# Fitting a helical minibinder to RepA

How can a small protein grip a surface that is both strongly positive and partly greasy? This site on RepA, a plasmid replication initiator from Pantoea, combined arginines and lysines with a nonpolar patch formed by Cys61, Leu65, Tyr68 and Trp72. All structures and outcomes here were computed, not measured.

Target sequence: MNDQILIGLNCPTPKEDRRRRGDHSALCKCPEPHFEPAPNLVRPRFCRQLMKRARDLTSGCRFSLILYRMKWQGKRERKPKSDRLRAVVVLLQGLCFYYDPRTNIVQRSLTGLAMDCGLATESENGVISISRASRALYSLEYEFEYIVRGTGDDGDFRIFFTPALFQALRIRPDHLRAARRKCERSVQKRGTLQ

Starting binder: RRRRRRQEEEAEELEELFYKMMEVEAEYEMEERGISEEDAEEYFEEDKEEFLELMEEALESGDFDDFKEEIQDGIERSAAFLRRRRRRR

Here is the predicted structure of the unmutated complex.
């Protein structure tokens, strides 16, 4: 997995890391990570709705069916530990926040997501470790089947959402189509608005 | 024959739990997410289909206790969540 390729293609990554330094210093032992978006980034309401539903993924009764199916599909022998579920939920919120409804692509590198979610650690040499985020992403892709990874024509790593994710978040296909149209109108209006 | 009667009793117990689960889930969906009654009915049918498939697998494999516990945990978790929200209103 190579998130630095996305950064190298002038993908919009926050260059202003000062607001994120506190996240790094706390990451080694953050028992309850949370997603903190870039302060000046405005996202479509649909993305904030997805993010809220992702935050509450495990609070509804239906999640019990999701967990039991995972066991029977052979994805896991036991329920994911609470630490893993917290990381999955936090990472999913970040994915939803950076999700582009028009392209179905998440517009943030995994390293950036790891930092935004409090899932990254930094060594003395300044090397960023994202193993917690990588394991959560593995769960999202192979255990929950909420995302798939792909490579763009230029070799860029991409994260796509699946129908299973939208079903889990109670987003119907026509709701998704309407949100895409609304997102397009929002983008046009933002040419003159905040 | 006795095993089949036991499985029928277990299935009835799990189905009763499912309807309790869906009662709590419907309250959650309508109160917290503003889901229409029409959409909630569609979600119920989807969840019922999923539940019946998983229940059949659990009963055939002898996994009744684990499946029952998972459903009970879900009911408790969601009910506790709803109580906290209602206290803030």
């Amino acid at each position: 997995m190579n998130d630095q390729i996305l950064i190298g293609l002038n993908c919009p990554t926050p260059k202003e890391d000062r607001r994120r330094r506190g996240d790094h210093s706390a990451l080694c032992k953050c028992p309850e990570p949370h997603f903190e978006p870039a302060p000046n980034l405005v996202r479509p309401r649909f993305c904030r709705q997805l993010m809220k539903r992702a935050r509450d993924l495990t609070s509804g009764c239906r999640f019990s069916l999701i967990l039991y199916r995972m066991k029977w599909q052979g994805k896991r022998e036991r329920k994911p530990k609470s630490d893993r579920l917290r990381a999955v939920v936090v990472l999913l919120q970040g994915l939803c926040f950076y999700y582009d409804p028009r392209t179905n692509i998440v517009q943030r590198s995994l390293t950036g997501l790891a930092m935004d979610c409090g899932l990254a650690t930094e060594s003395e040499n300044g090397v960023i470790s994202i193993s917690r985020a990588s394991r959560a992403l593995y769960s999202l892709e192979y255990e929950f089947e909420y995302i798939v990874r792909g490579t763009g024509d230029d070799g860029d790593f991409r994260i796509f959402f699946t129908p299973a994710l939208f079903q889990a978040l109670r987003i119907r296909p026509d709701h998704l189509r309407a949100a895409r149209r609304k997102c397009e109108r929002s983008v046009q209006k933002r040419g003159t608005l905040q | 024959r006795r095993r089949r009667r036991r499985q029928e009793e277990e299935a009835e117990e799990l189905e009763e739990l499912f309807y309790k689960m869906m009662e709590v889930e419907a309250e959650y969906e309508m109160e917290e997410r503003g889901i229409s009654e029409e959409d909630a009915e569609e979600y119920f049918e989807e969840d019922k289909e999923e539940f019946l498939e998983l229940m059949e697998e659990a009963l055939e494999s002898g996994d009744f206790d684990d499946f029952k516990e998972e459903i009970q945990d879900g009911i408790e978790r969601s009910a506790a969540f709803l109580r906290r929200r209602r206290r803030r209103r």

The 89-residue binder met the site with three helices. Each trial mutated the best design so far, called the parent sequence.

## Trial 1: Glu42Arg + Arg77Asp

The predicted interface for Glu42Arg + Arg77Asp was worse than that of the parent sequence. Binder position 42, in helix 2, traded a salt bridge with RepA's Arg172 for a like-charge encounter. In helix 3, Arg77 had hydrogen-bonded to RepA's Ser64 and the backbone of Thr58 and Gly60, whereas the shorter aspartate made no lasting contact. Either loss could have mattered.

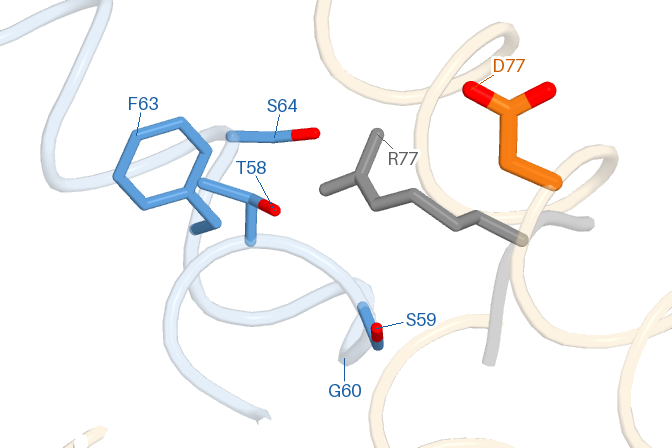
Arg77Asp beside target Thr58, Gly60 and Ser64, with the old side chain gray, the new one orange and target residues blue. Only one of the repeated predictions is pictured each time, with dashes for its possible hydrogen bonds; a bond that most other predictions lack is treated as absent in the text.

## Trial 2: Asp47Trp + Arg77Val

Asp47Trp + Arg77Val was predicted to be strongly detrimental to binding. In binder helix 2, tryptophan packed against RepA's Cys61, Arg62 and Leu65 but surrendered aspartate's salt bridges to Arg62 and Arg170. Valine, with no side-chain hydrogen-bonding group, only grazed the target's Thr58 and Ser59. The added packing apparently could not repay the polar losses.

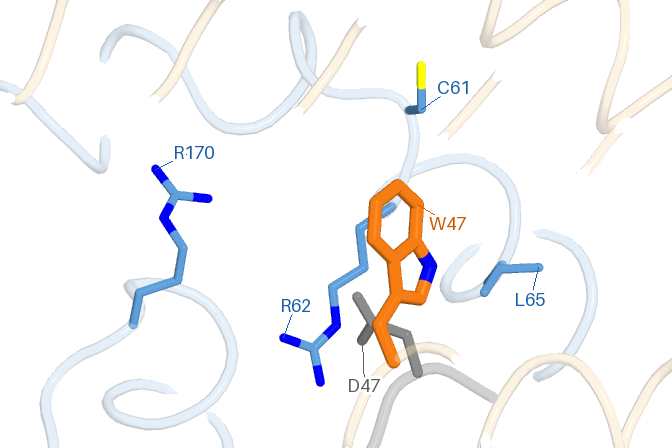
Asp47Trp beside target Cys61, Arg62, Leu65 and Arg170.

## Trial 3: Ala58Phe + Gly74Asn

With Ala58Phe + Gly74Asn, the binder was expected to bind far less tightly. Phenylalanine in helix 2 packed on RepA's Tyr68, as alanine had. Gly74, in helix 3, had hydrogen-bonded through its backbone to the target's Ser64; asparagine also bonded there and touched Cys61. Binder Asp63 lost its hydrogen bond to target Tyr68, so the extra bulk may have disturbed a close fit.

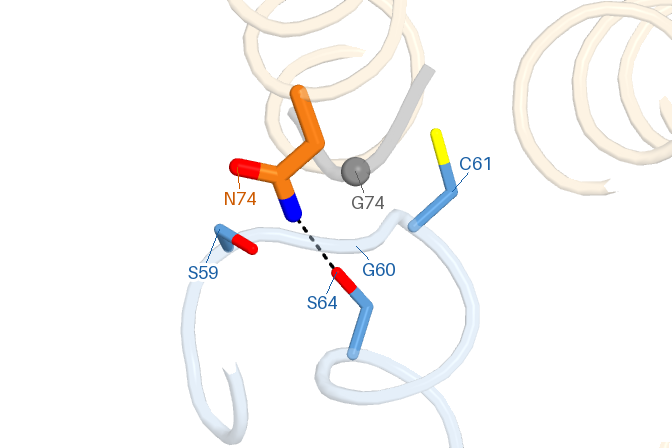
Gly74Asn beside target Cys61 and Ser64.

## Trial 4: Asp47Glu + Arg77Thr

With Asp47Glu + Arg77Thr, the binder likely ranked far below the parent sequence. Glutamate preserved the salt bridges to RepA's Arg62 and Arg170, but threonine lost Arg77's hydrogen bonds and scarcely reached the target. That made position 77 the more obvious suspect, though it was not tested alone.

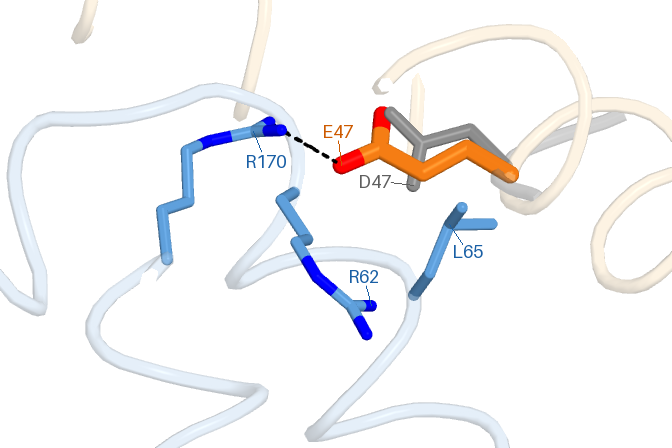
Asp47Glu beside target Arg62, Leu65 and Arg170.

## Trial 5: Asp47Glu + Ser78Thr

The computed effect of Asp47Glu + Ser78Thr on binding was a reduction. This time glutamate bridged to RepA's Arg170 but merely packed on Arg62. In binder helix 3, threonine kept serine's contact with target Gly60 and added packing and a hydrogen bond at Cys61. Elsewhere, binder Glu70 lost a hydrogen bond to target Ser64. These mixed changes offered no clear explanation.

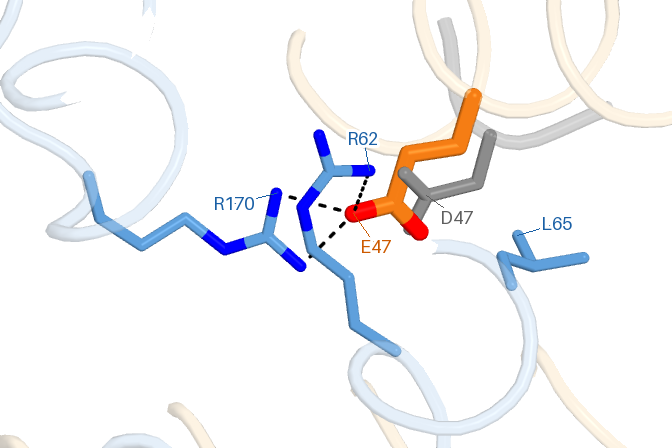
Asp47Glu near target Arg62 and Arg170.

## Trial 6: Glu57Asp + Gly74Ala

Glu57Asp + Gly74Ala was modelled as unfavorable. In binder helix 2, aspartate packed on and hydrogen-bonded to RepA's Trp72, which glutamate had only brushed. Alanine touched the target's Cys61 but lost glycine's backbone hydrogen bond to Ser64. Together with trial 3, this suggested that position 74 had little room for a side chain.

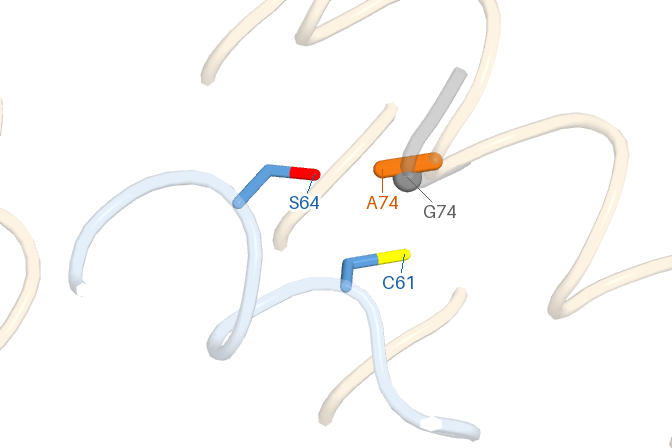
Gly74Ala beside target Cys61 and Ser64.

## Trial 7: Arg33Phe + Ser78Ala

The predicted interface for Arg33Phe + Ser78Ala was better than that of the parent sequence. Arg33, in binder helix 1, had sat near RepA's equally positive Arg53 and Arg170. Phenylalanine instead packed on the target's Lys52, Arg53 and Asp56, and binder Glu29 gained a salt bridge to Arg53. Alanine kept serine's packing on target Gly60. Relief of repulsion was a plausible cause, although neither mutation was isolated. Both were carried into the new parent sequence.

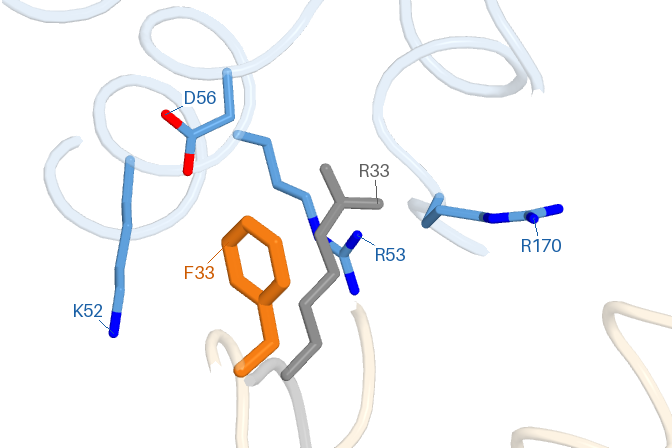
Arg33Phe beside target Lys52, Arg53, Asp56 and Arg170.

## Trial 8: Phe33Met + Tyr43Phe

For binding, Phe33Met + Tyr43Phe was predicted to be roughly neutral. Methionine packed on RepA's Arg53 and Arg170, giving up Lys52 and Asp56. In binder helix 2, phenylalanine retained tyrosine's packing on target Arg170 and also reached Arg172. The hydrocarbon stems of arginines can accommodate varied nonpolar partners, which may explain the tolerance. The parent sequence was retained.

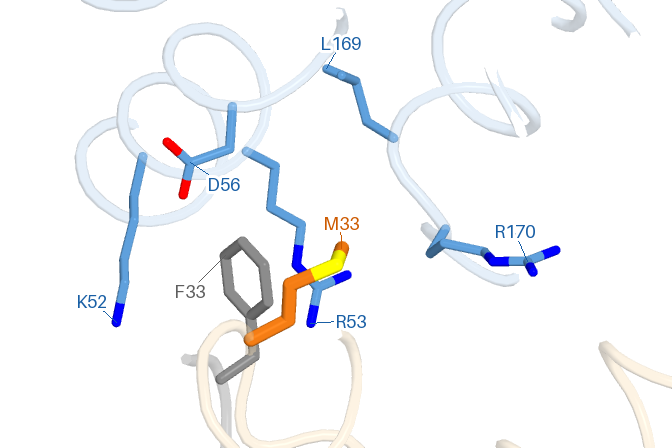
Phe33Met beside target Lys52, Arg53, Asp56 and Arg170.

## Trial 9: Glu25Asp + Glu29Leu

With Glu25Asp + Glu29Leu, the binder was expected to bind less tightly. In helix 1, the shorter aspartate still touched RepA's Cys61 but lost the hydrogen bond to its backbone. Leucine could not reproduce Glu29's salt bridges to the target's Arg53 and Arg170. Both reach and charge probably counted here.

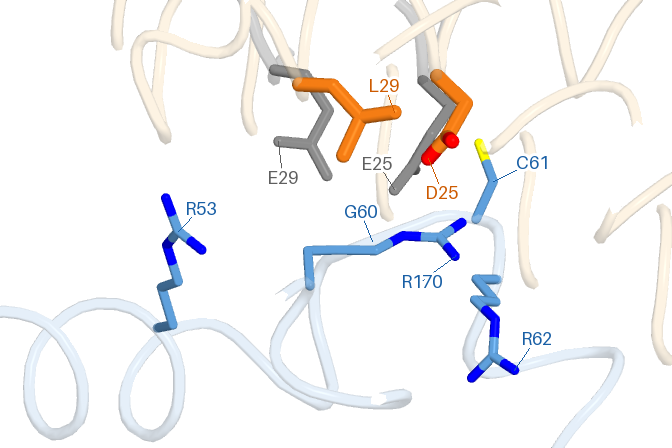
Glu25Asp + Glu29Leu beside target Arg53, Cys61 and Arg170.

## Trial 10: Phe33Met + Asp47Arg

With Phe33Met + Asp47Arg, the binder likely ranked well below the parent sequence. Methionine kept only the packing on RepA's Arg53. Arginine lost the salt bridge to the target's Arg170 and placed positive charge beside Arg62. Since methionine had been tolerated in trial 8, the charge reversal was the likelier cause.

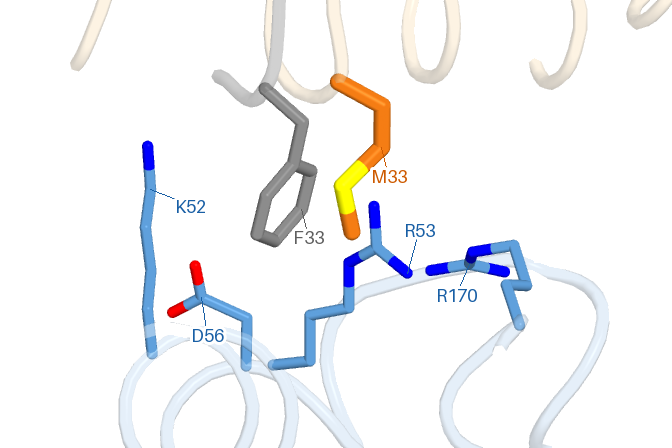
Phe33Met near target Lys52, Arg53 and Asp56.

## Trial 11: Tyr28Trp + Phe67His

The computed effect of Tyr28Trp + Phe67His on binding was a large reduction. In the parent sequence, Tyr28 of helix 1 had hydrogen-bonded to RepA's Asp56 backbone and packed on Asp56 and Gly60. Phe67 of helix 3 had rested on the target's Leu65 and Tyr68. The variant could not be placed reliably, leaving its contacts unknown. Tryptophan's bulk or histidine's polarity might have spoiled the fit.

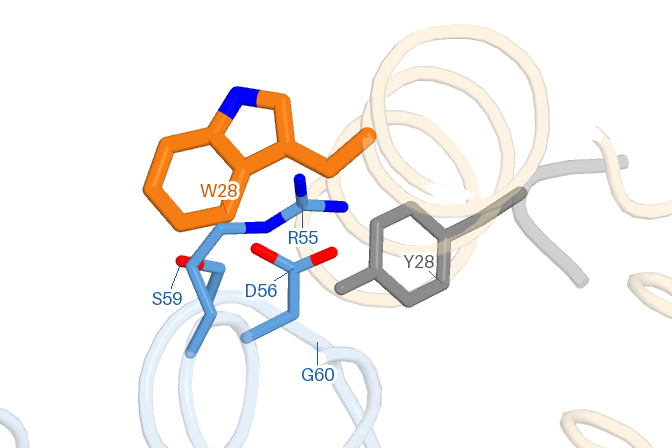
Tyr28Trp, laid onto the earlier design's pose, beside target Asp56 and Gly60.

## Trial 12: Glu42Arg + Ala78Ile

Glu42Arg + Ala78Ile had essentially no modelled effect, and the parent sequence stayed. Arginine again replaced the salt bridge to RepA's Arg172 with like-charge proximity, though it still packed there. Isoleucine extended alanine's packing from the target's Gly60 to Cys61 and formed a backbone hydrogen bond with Ser59. Either the changes offset each other or both mattered little.

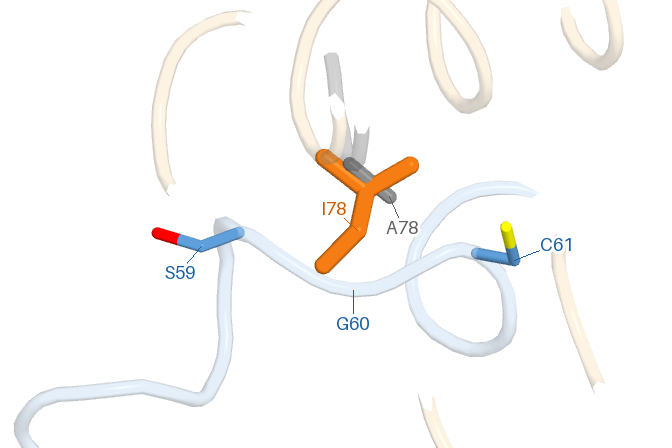
Ala78Ile beside target Ser59, Gly60 and Cys61.

## Trial 13: Glu42Asn + Glu53Gln

The predicted interface for Glu42Asn + Glu53Gln was worse than that of the parent sequence. Both mutations neutralized acids in binder helix 2. Asparagine lost steady contact with RepA's Arg172. Glutamine reduced a salt bridge with the target's Arg69 to a hydrogen bond and left Trp72. Neutral amides were probably poorer partners for this basic surface.

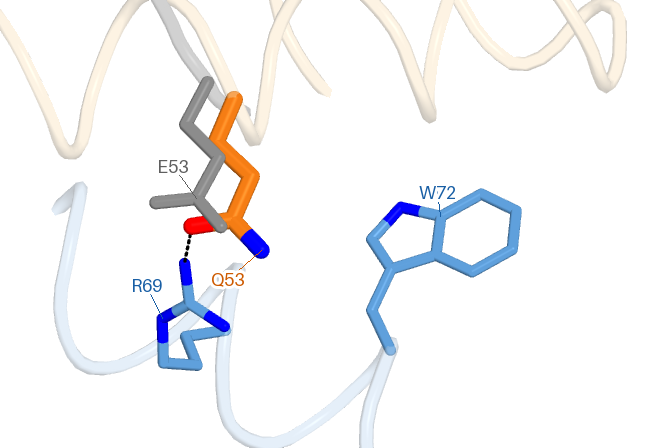
Glu53Gln beside target Arg69 and Trp72.

## Trial 14: Asp47Tyr + Asp66Glu

For binding, Asp47Tyr + Asp66Glu was predicted to be about neutral, so neither was kept. Tyrosine lost the salt bridge to RepA's Arg170 but packed on Leu65 as well as Arg62. In binder helix 3, glutamate preserved the bridge to target Lys71 and added packing. Position 47 thus appeared not to require an acid.

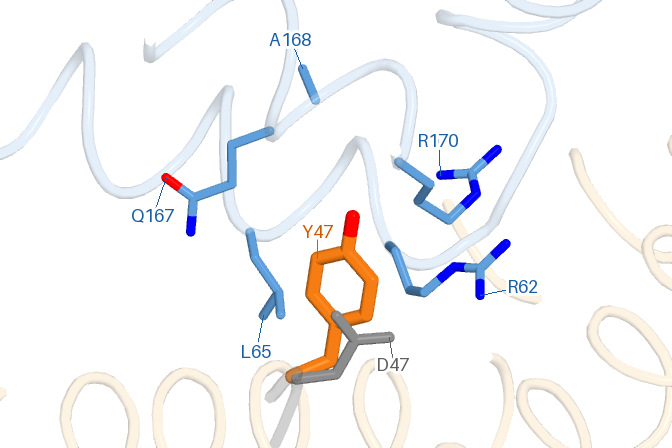
Asp47Tyr beside target Arg62, Leu65 and Arg170.

## Trial 15: Glu70Tyr + Arg77Asn

With Glu70Tyr + Arg77Asn, the binder was expected to bind more tightly. In helix 3, Glu70 had contacted RepA's Ser64 and Leu67 and formed a salt bridge with Lys79. Tyrosine gave up Ser64 and the bridge but packed across the target's Leu67, Tyr68, Lys71 and Lys79. Asparagine also lost target Ser64 yet, unlike the earlier replacements for Arg77, kept the hydrogen bond to Thr58's backbone. Broader packing with that bond intact may explain the gain. Both mutations were carried forward.

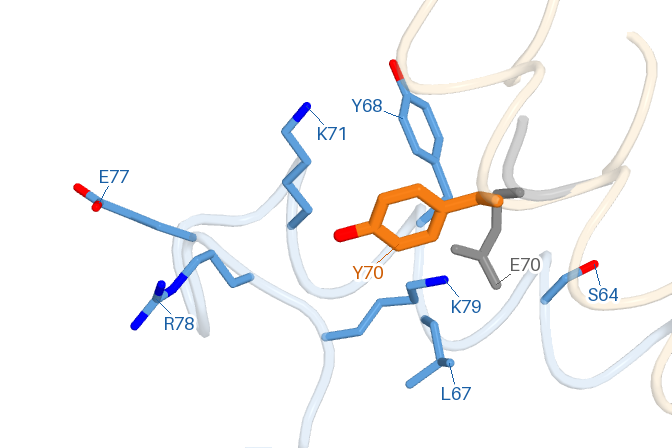
Glu70Tyr beside target Ser64, Leu67, Tyr68, Lys71 and Lys79.

## What RepA asks of a binder

The best design combined Arg33Phe + Glu70Tyr + Arg77Asn + Ser78Ala. It was predicted to bind far better than the starting binder, with a confidently modelled interface.

Final binder: RRRRRRQEEEAEELEELFYKMMEVEAEYEMEEFGISEEDAEEYFEEDKEEFLELMEEALESGDFDDFKEYIQDGIENAAAFLRRRRRRR

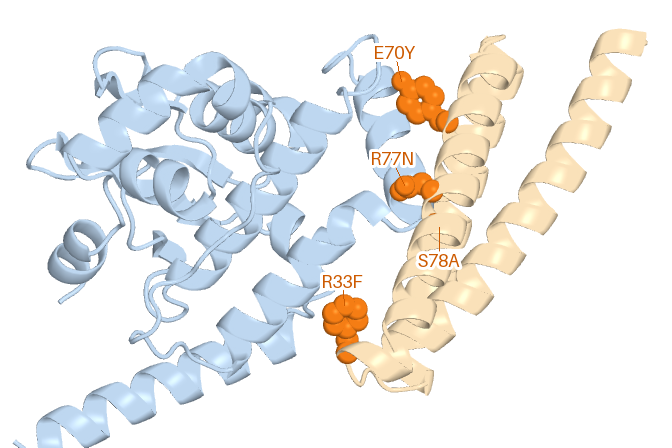
The final complex, with the target pale blue, the binder pale orange and side chains that differ from the start as orange spheres.

The predictions favor a nonpolar center ringed by acids. Binder Phe18, Met21, Phe51, Leu54 and Phe67 covered the target's Cys61, Leu65 and Tyr68. Around them, binder Glu29 paired with target Arg53 and Arg170, binder Glu50 and Glu53 with target Arg69, and binder Asp63 and Asp66 with target Lys71. Binder Glu42 and Asp47 also formed salt bridges, but each was replaceable in one combination.

The models also favor an uncharged packing residue at binder position 33, tyrosine at 70, glycine at 74, and side chains at 25 and 77 that can hydrogen-bond to the target's backbone. They argue against positive charge at 33 or 47, stripping acids that face arginines, and changing Tyr28 and Phe67 together. Because mutations came in pairs, each single-position preference remains an inference.